The target is a type II toxin-antitoxin system VapC family toxin from Gemmataceae.

Target sequence: MLYLLDTDTFSLYLRGHLKVLGQVINHPASDLAVPIISVEELWSGWWTATRQAKSTGQAAYAYDQLTGTINELKNWLVVSFPDPAILRYHGLQRQKLNIGGNDLKIAAIALELSAVVVTRNTRDFGRVAGLALEDWSQ
Starting binder, a nanobody numbered sequentially along the chain shown: DVQLVESGGGVVQPGGSLRLSCVASGYTSDIALYGWYRQAPGKEREKVAHILTDGSTDYADSAKGRFTISRDESKNTVYLQMNSLRPEDTAAYYCRAYRLFISESYWGQGTLVTVSS

Co-folded model of the target and the binder:
């Protein structure tokens, strides 16, 4: 069974959240994945911080965060957003589910892979028909 | 390189108590989590308890109210106090340490707990 961690859940893992960390370490690495969408969100945040830094200390901190994210991702399967998932995402968009665009892309990837989305936002993801969900923060 | 050595296992009657100890040595300064796990014959290894370096704890349902995980940072030791022991608690008990950013677990050799009348 493949578990696809959304951006928020992967961020909790990186910060050492007790329950999320406990779940991650008790799953085989081969069952765990992060969507490229979540990598993009995390990277964009710290990359923006490097561009906006007003001191050498701020710049160094932002680069340290980017470096830490990359070093951790070496231990994870990162799944792409390929043509079939993009087509599914466009189909989900037409349903007008009032779900953020990046979350909807993650859902589309999960549906193509028959993966479980691991998220704290079960309300929004629950609007996507056929999507299996878990919340590892509980 | 972290080495974990468990002790404190033994034979005890139902309703009894045991305290397991796990001494950590080597480079321990960036361990994110310590835990106790157990494996009964013919069963999968399962979480008993986790403890973070900030003292936060989490327990399996089977351990809540009976078992307490704790840490003595000065002795680099993690404990599992087991009270109200039952035959179902019979298992090999393993200490685990997890280092987050290299995603590595270190395991002890295990210590046997037998609960029998």
């Amino acid at each position: 069974m493949l578990y696809l961690l959304d951006t928020d859940t992967f961020s909790l893992y990186l910060r050492g959240h007790l329950k999320v960390l406990g779940q991650v370490i008790n799953h085989p690495a081969s069952d765990l994945a992060v969507p490229i969408i979540s990598v993009e969100e995390l990277w964009s945040g710290w990359w923006t911080a490097t561009r906006q830094a007003k001191s050498t200390g701020q710049a160094a901190y932002a680069y340290d965060q980017l470096t830490g994210t990359i070093n951790e991702l070496k231990n994870w399967l990162v799944v792409s957003f390929p043509d079939p998932a993009i087509l599914r995402y466009h189909g989900l968009q037409r349903q007008k589910l009032n779900i953020g665009g990046n979350d909807l892309k993650i859902a589309a990837i999960a549906l193509e892979l028959s993966a479980v989305v691991v998220t704290r936002n079960t309300r929004d993801f629950g609007r996507v028909a056929g999507l299996a969900l878990e919340d590892w923060s509980q | 390189d972290v080495q974990l050595v468990e002790s404190g296992g033994g034979v005890v009657q139902p309703g009894g108590s045991l305290r397991l100890s796990c001494v950590a040595s080597g480079y321990t300064s960036d361990i994110a989590l310590y835990g106790w796990y157990r494996q009964a014959p013919g069963k999968e290894r399962e979480k008993v308890a986790h403890i973070l370096t900030d003292g936060s704890t989490d327990y399996a349902d089977s351990a809540k109210g009976r078992f307490t995980i704790s840490r003595d940072e000065s002795k680099n030791t993690v404990y599992l106090q087991m009270n109200s022991l039952r035959p179902e608690d019979t298992a090999a008990y393993y200490c685990r340490a997890y280092r987050l950013f290299i995603s590595e677990s270190y395991w002890g050799q295990g210590t046997l707990v037998t609960v029998s009348s």

Every structure and every change in binding described here is computed, not measured in a laboratory.

The first step puts isoleucine in place of Leu33 (CDR1) and phenylalanine in place of Leu100 (CDR3). The pair scores far below the starting design, which remains the running best. In that design, the binder's Leu33 sits against the target's Leu21 and Ile25, and its Leu100 against the target's Tyr13 and Leu14. The model cannot place either new side chain with confidence. Both stay hydrophobic, so a change of shape or size is the likelier problem, but the step cannot say at which position.

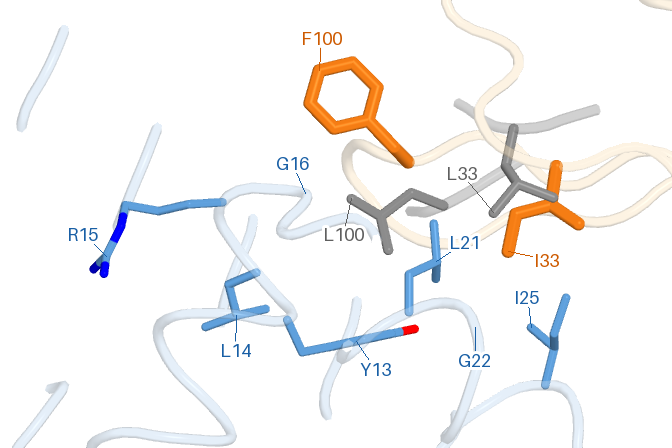
Isoleucine in place of Leu33 and phenylalanine in place of Leu100 (old side chains gray, new ones orange), near the target's Tyr13, Leu14, Leu21 and Ile25 (blue). These views use one predicted model apiece and draw its polar contacts as dashes; the text goes by what most predictions agree on, which may be fewer bonds.

Next come serine in place of Leu52 (CDR2) and aspartate in place of Tyr98 (CDR3). Predicted affinity falls far below the running best, and neither edit is kept. Leu52 packs against the target's Leu18. Tyr98 covers the target's Leu21 and Ile25 and hydrogen-bonds to its Tyr13. Both edits put a small or charged polar group where the binder had a large hydrophobic surface, a plausible cause of the loss, though the two effects cannot be separated.

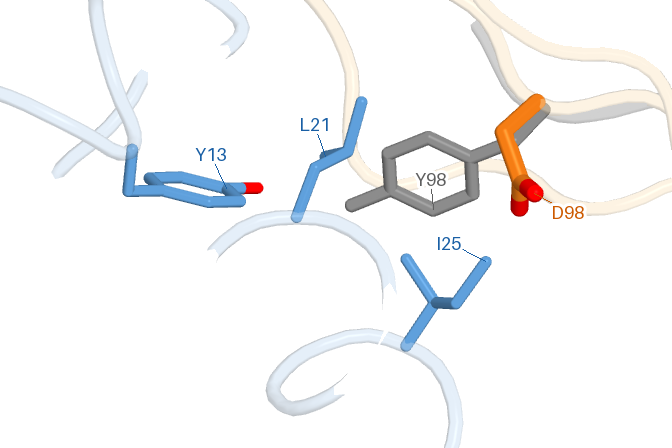
Aspartate in place of Tyr98, laid onto the earlier pose, near the target's Tyr13, Leu21 and Ile25.

The third step is a single edit in CDR3, histidine in place of Ser103. It scores far below the running best and is dropped. Ser103 hydrogen-bonds to the target's Tyr13, Glu72 and Asn75 and also rests against Asn75. Histidine is polar too, so its greater bulk in a spot filled by a small residue is a reasonable suspect. No reliable position is predicted for it.

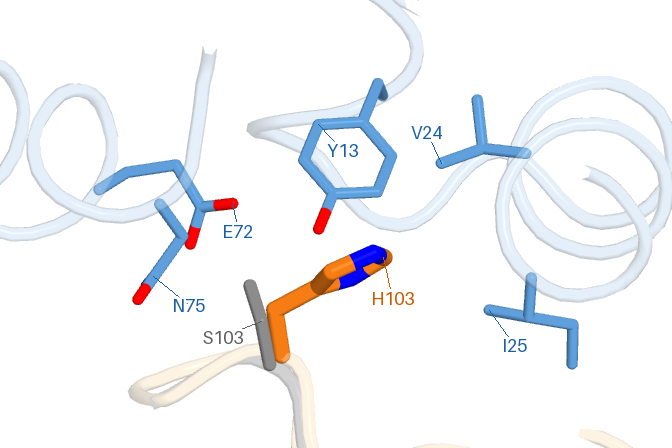
Histidine in place of Ser103, laid onto the earlier pose, near the target's Tyr13, Glu72 and Asn75.

Aspartate in place of Tyr98 returns in the fourth step, now with proline in place of Ser103. Predicted binding is much reduced, and the running best stands. The residues replaced are the ones that bond to the target's Tyr13, Glu72 and Asn75 and cover its Leu21 and Ile25. Proline has no hydroxyl to replace serine's, and aspartate has no aromatic ring, so either edit could be costly; the step doesn't divide the blame.

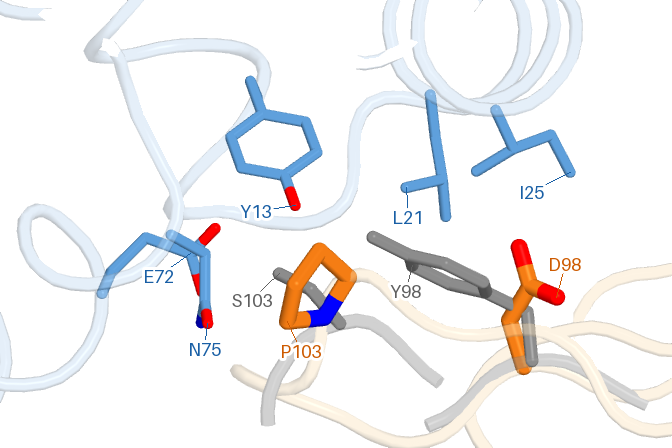
Aspartate in place of Tyr98 and proline in place of Ser103, laid onto the earlier pose, near the target's Tyr13, Leu21, Ile25, Glu72 and Asn75.

The fifth step tests position 98 alone, with glutamine in place of Tyr98. It too scores far below the running best. Glutamine is uncharged and can still hydrogen-bond, but it lacks the aromatic ring that tyrosine lays against the target's Leu21 and Ile25. That missing hydrophobic surface probably matters, and it would fit the aspartate results as well.

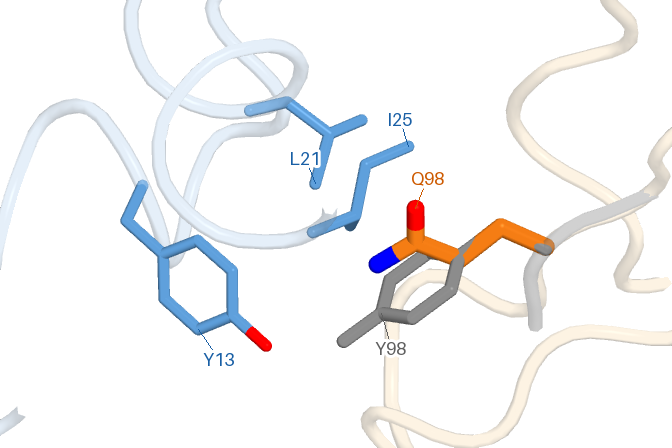
Glutamine in place of Tyr98, laid onto the earlier pose, near the target's Tyr13, Leu21 and Ile25.

The sixth step combines leucine in place of Ser29 (CDR1) with lysine in place of Glu104 (CDR3). The pair scores above the starting design, and both edits are carried forward in a new running best. Neither position has a lasting contact with the target before or after. The one recorded change is a loss: the binder's Ser103 no longer bonds to the target's Tyr13, though it keeps Glu72 and Asn75. The contacts therefore do not explain the gain, and neither edit can claim it.

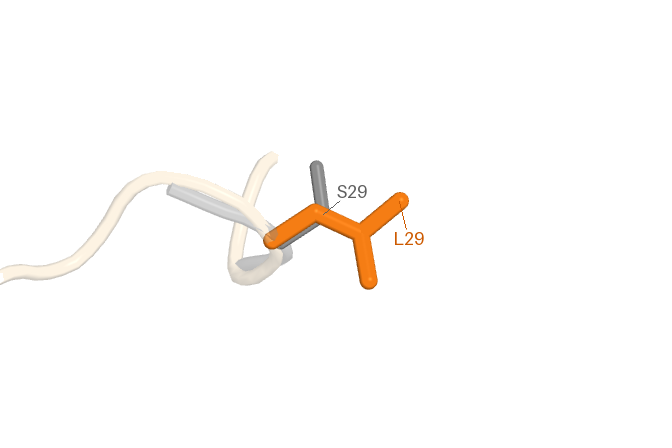
Leucine in place of Ser29, with no target residue close enough to be drawn.

In the seventh step, leucine takes the place of Phe101 in CDR3. Predicted affinity falls sharply, and the edit is not kept. Phe101 lies against the target's Gly68, while its backbone hydrogen-bonds to the target's Glu72. Leucine is hydrophobic but smaller and not aromatic, which may leave the surface around Gly68 less well covered. The model settles on no dependable pose for it.

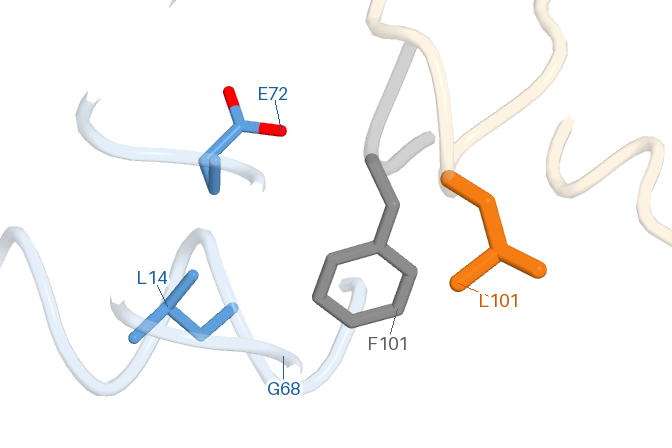
Leucine in place of Phe101, laid onto the earlier pose, near the target's Leu14, Gly68 and Glu72.

The eighth step places tyrosine in place of Asp58, in CDR2. It scores far below the running best. Asp58 forms a salt bridge with the target's Lys19 and also touches Leu18. Tyrosine carries no negative charge to pair with that lysine, and this is the likeliest reason for the drop.

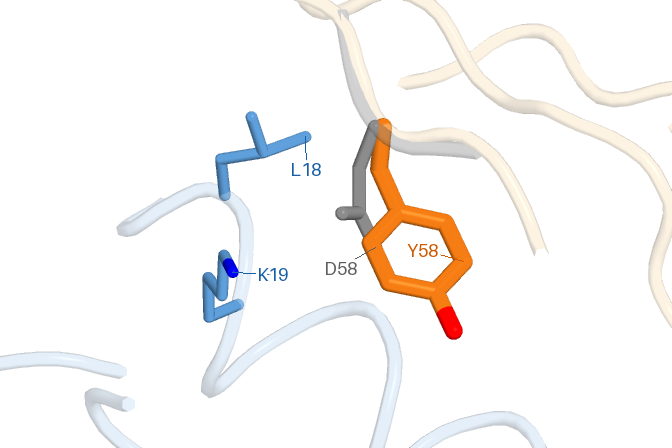
Tyrosine in place of Asp58, laid onto the earlier pose, near the target's Leu18 and Lys19.

The ninth step joins tryptophan in place of Asp58 with methionine in place of Leu100. Predicted binding is again greatly reduced, and the running best does not move. Tryptophan, like tyrosine, cannot form the salt bridge to the target's Lys19. Methionine remains hydrophobic opposite the target's Tyr13 and Leu14, so its share in the loss is unclear.

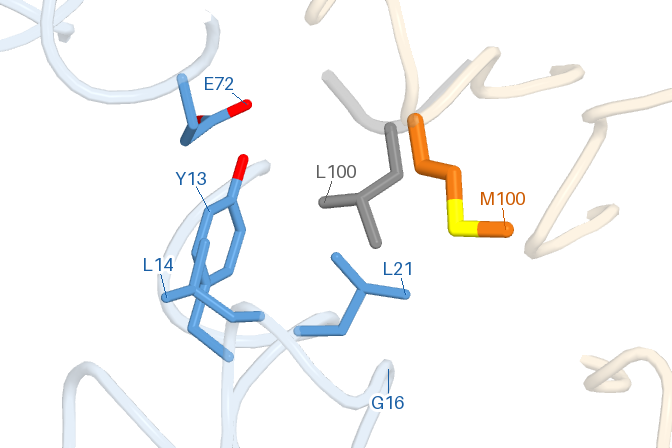
Methionine in place of Leu100, laid onto the earlier pose, near the target's Tyr13, Leu14 and Leu21.

The tenth step changes CDR3 twice, with tyrosine in place of Leu100 and threonine in place of Ser103. The result scores far below the running best. Threonine keeps a hydroxyl like the one on Ser103, which bonds to the target's Glu72 and Asn75, but it is slightly larger. Tyrosine is bigger and more polar than the leucine that packs on Tyr13 and Leu14. Added size is a possible common thread, not a proven one.

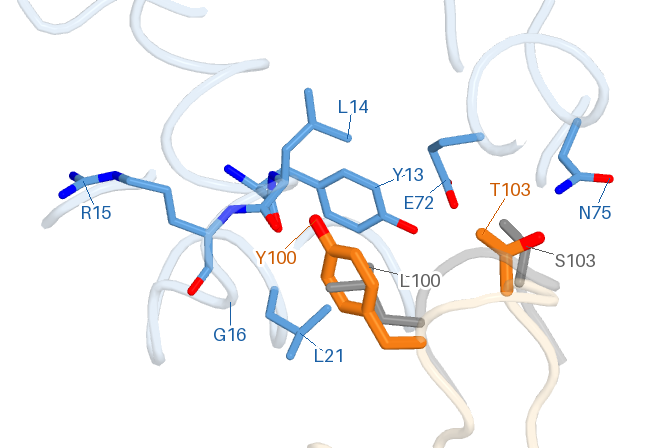
Tyrosine in place of Leu100 and threonine in place of Ser103, laid onto the earlier pose, near the target's Tyr13, Leu14, Glu72 and Asn75.

The eleventh step brings phenylalanine in place of Leu52 and valine in place of Arg96 (CDR3). Predicted affinity falls by a large margin, and both edits are discarded. Arg96 hydrogen-bonds to the target's Asn26 and to the backbone of its Ile25, which it also packs against. Valine's side chain cannot hydrogen-bond, a probable cost, although the larger ring facing the target's Leu18 may contribute.

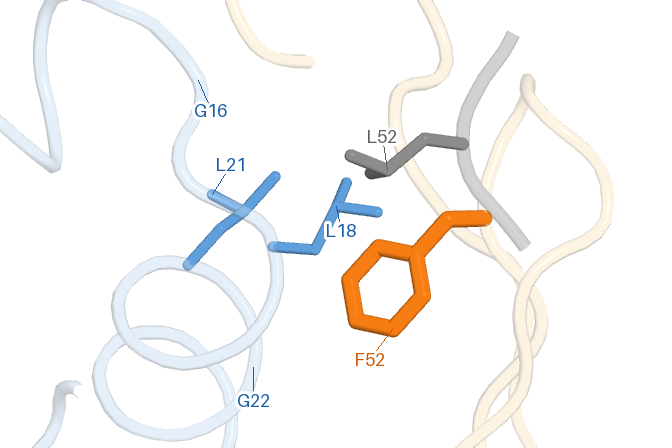
Phenylalanine in place of Leu52, near the target's Leu18, Leu21 and Gly22.

Position 101 is tested again in the twelfth step, with arginine in place of Phe101. It scores far below the running best. Arginine brings a positive charge and gives up the aromatic face that rests on the target's Gly68. Having the acidic Glu72 nearby does not rescue the prediction.

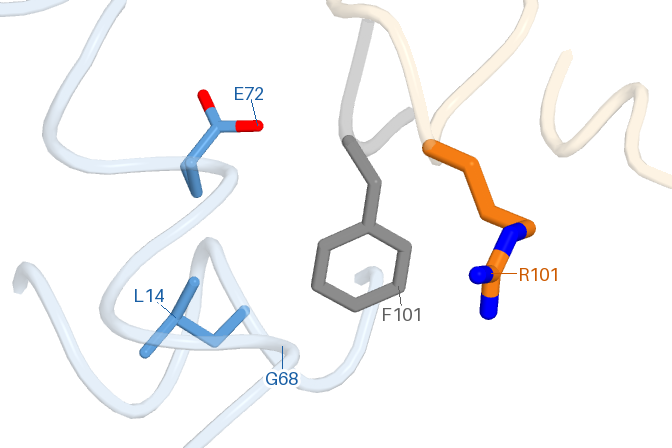
Arginine in place of Phe101, laid onto the earlier pose, near the target's Leu14, Gly68 and Glu72.

The thirteenth step is alanine in place of Thr57, in CDR2. It scores far above the running best and is carried forward. The contacts hardly register the change, since both residues only graze the target's Leu18. Alanine is smaller and less polar, which may suit a leucine neighbor, but so slight a contact does not account for so large a gain.

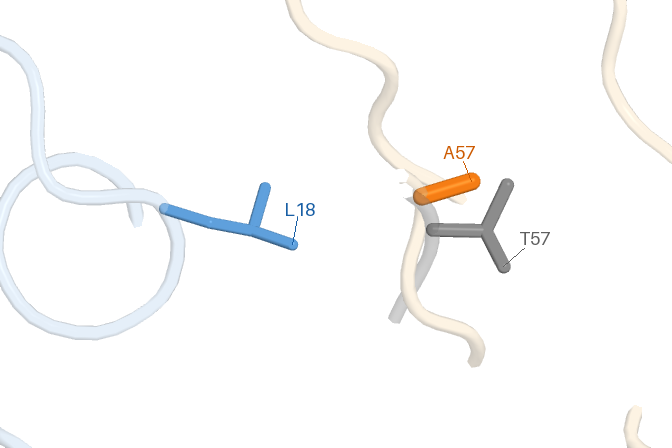
Alanine in place of Thr57, near the target's Leu18.

In the fourteenth step, glutamine takes the place of Arg96 and proline the place of Ser103. Predicted binding is far weaker than for the running best. Glutamine can hydrogen-bond but lacks arginine's length and positive charge, and proline loses the hydroxyl facing the target's Glu72 and Asn75. Both edits disturb polar contacts, so the loss cannot be assigned to one.

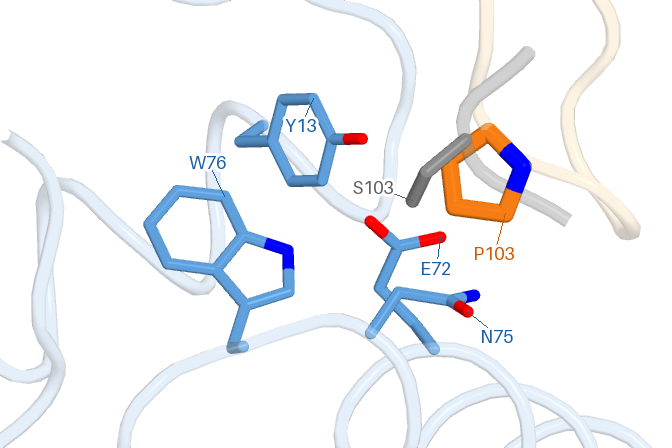
Proline in place of Ser103, laid onto the earlier pose, near the target's Tyr13, Glu72 and Asn75.

The fifteenth step repeats leucine in place of Phe101, now on the improved background. It still scores far below the running best. Here the backbone of Phe101 bonds to the target's Asn75 as well as Glu72, and the ring still covers Gly68. The smaller, non-aromatic side chain remains the simplest explanation.

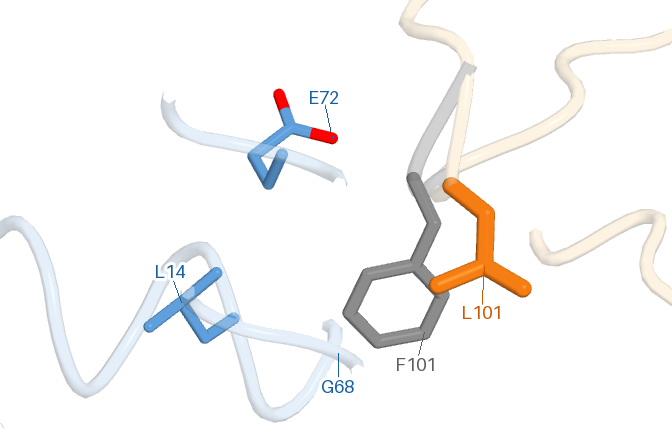
Leucine in place of Phe101 on the later background, laid onto the earlier pose, near the target's Leu14, Gly68 and Glu72.

The sixteenth step pairs glycine in place of Leu33 with tyrosine in place of Phe101. Predicted affinity drops steeply, and neither edit is retained. Glycine removes the whole side chain that packs on the target's Leu21 and Ile25, a likely loss. Tyrosine keeps an aromatic ring near Gly68, so whether its added hydroxyl does harm stays open.

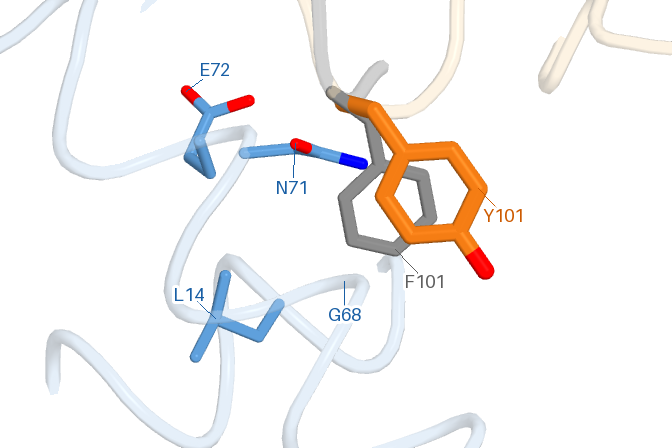
Tyrosine in place of Phe101, laid onto the earlier pose, near the target's Gly68, Asn71 and Glu72.

The seventeenth step sets isoleucine in place of Leu33 and serine in place of Leu52. It scores far below the running best, this time with a confidently modelled pose. Isoleucine keeps Leu21 and Ile25 and adds Leu18, yet serine only skims Leu18, and the binder's Leu100 lets go of the target's Leu14. Lost hydrophobic contact is the probable cause, with serine a suspect rather than a proven culprit.

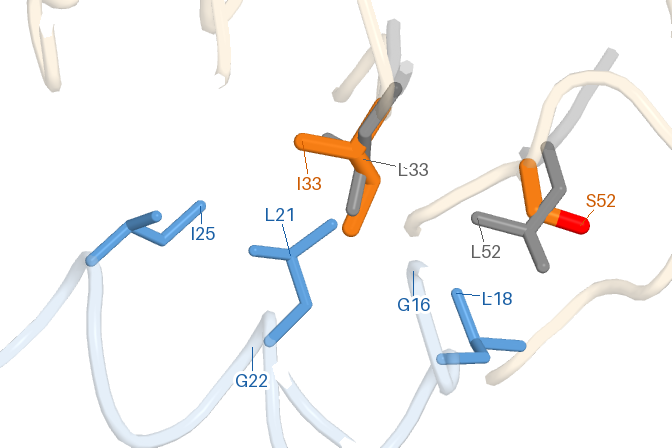
Isoleucine in place of Leu33 and serine in place of Leu52, near the target's Leu18, Leu21 and Ile25.

The eighteenth step makes two edits, valine in place of Leu52 and valine in place of Ile102 (CDR3). Together they score above the running best and are carried forward. Valine at 52 still packs on the target's Leu18, and the binder's Ser56 now joins it there. Position 102 only brushes Glu72 and Asn75, as before, while Tyr37 gives up its packing on Asn26. A smaller hydrophobic residue seems to suit Leu18, but the two edits are not separated.

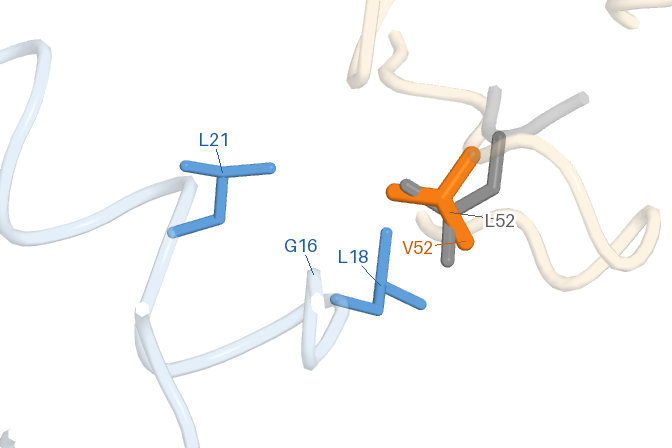
Valine in place of Leu52, near the target's Leu18 and Leu21.

This last design is the overall best, predicted to bind far better than the start. It carries leucine at 29, valine at 52, alanine at 57, valine at 102 and lysine at 104.

Final binder: DVQLVESGGGVVQPGGSLRLSCVASGYTLDIALYGWYRQAPGKEREKVAHIVTDGSADYADSAKGRFTISRDESKNTVYLQMNSLRPEDTAAYYCRAYRLFVSKSYWGQGTLVTVSS

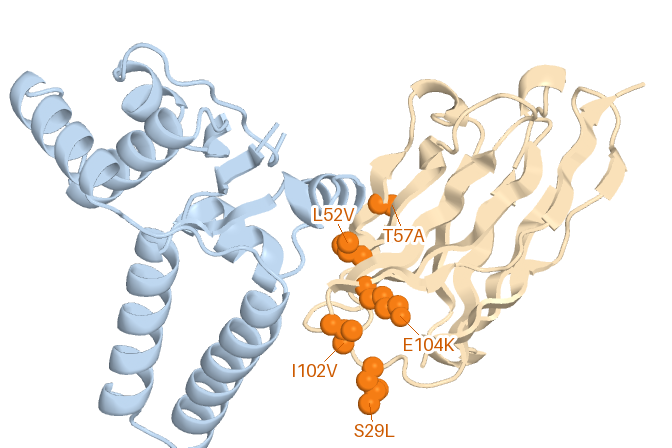
The whole final complex, with the target in pale blue, the binder in pale orange and the side chains that differ from the start as orange spheres.

The predictions favor a binder that meets this target's helices with a hydrophobic center and specific polar contacts around it. Position 98 wants tyrosine, over Leu21 and Ile25 and bonded to Tyr13; glutamine fails there alone, and aspartate fails in both its pairings. Position 101 wants phenylalanine, since leucine and arginine each fail alone and tyrosine fails in a pair. Position 58 wants aspartate for Lys19: tyrosine fails alone, and tryptophan in a pair.

Position 103 favors serine. Histidine fails alone, while proline and threonine fail only in company. Arginine at 96 and leucine at 33 and 100 also look worth keeping, with less certainty, because every replacement there was tested alongside another edit. Position 52 appears to need a modest hydrophobic side chain against Leu18: valine is in a winning pair, serine and phenylalanine only in losing ones. The gains linked to positions 29, 57 and 104 are worth keeping, but the contacts do not show why they help.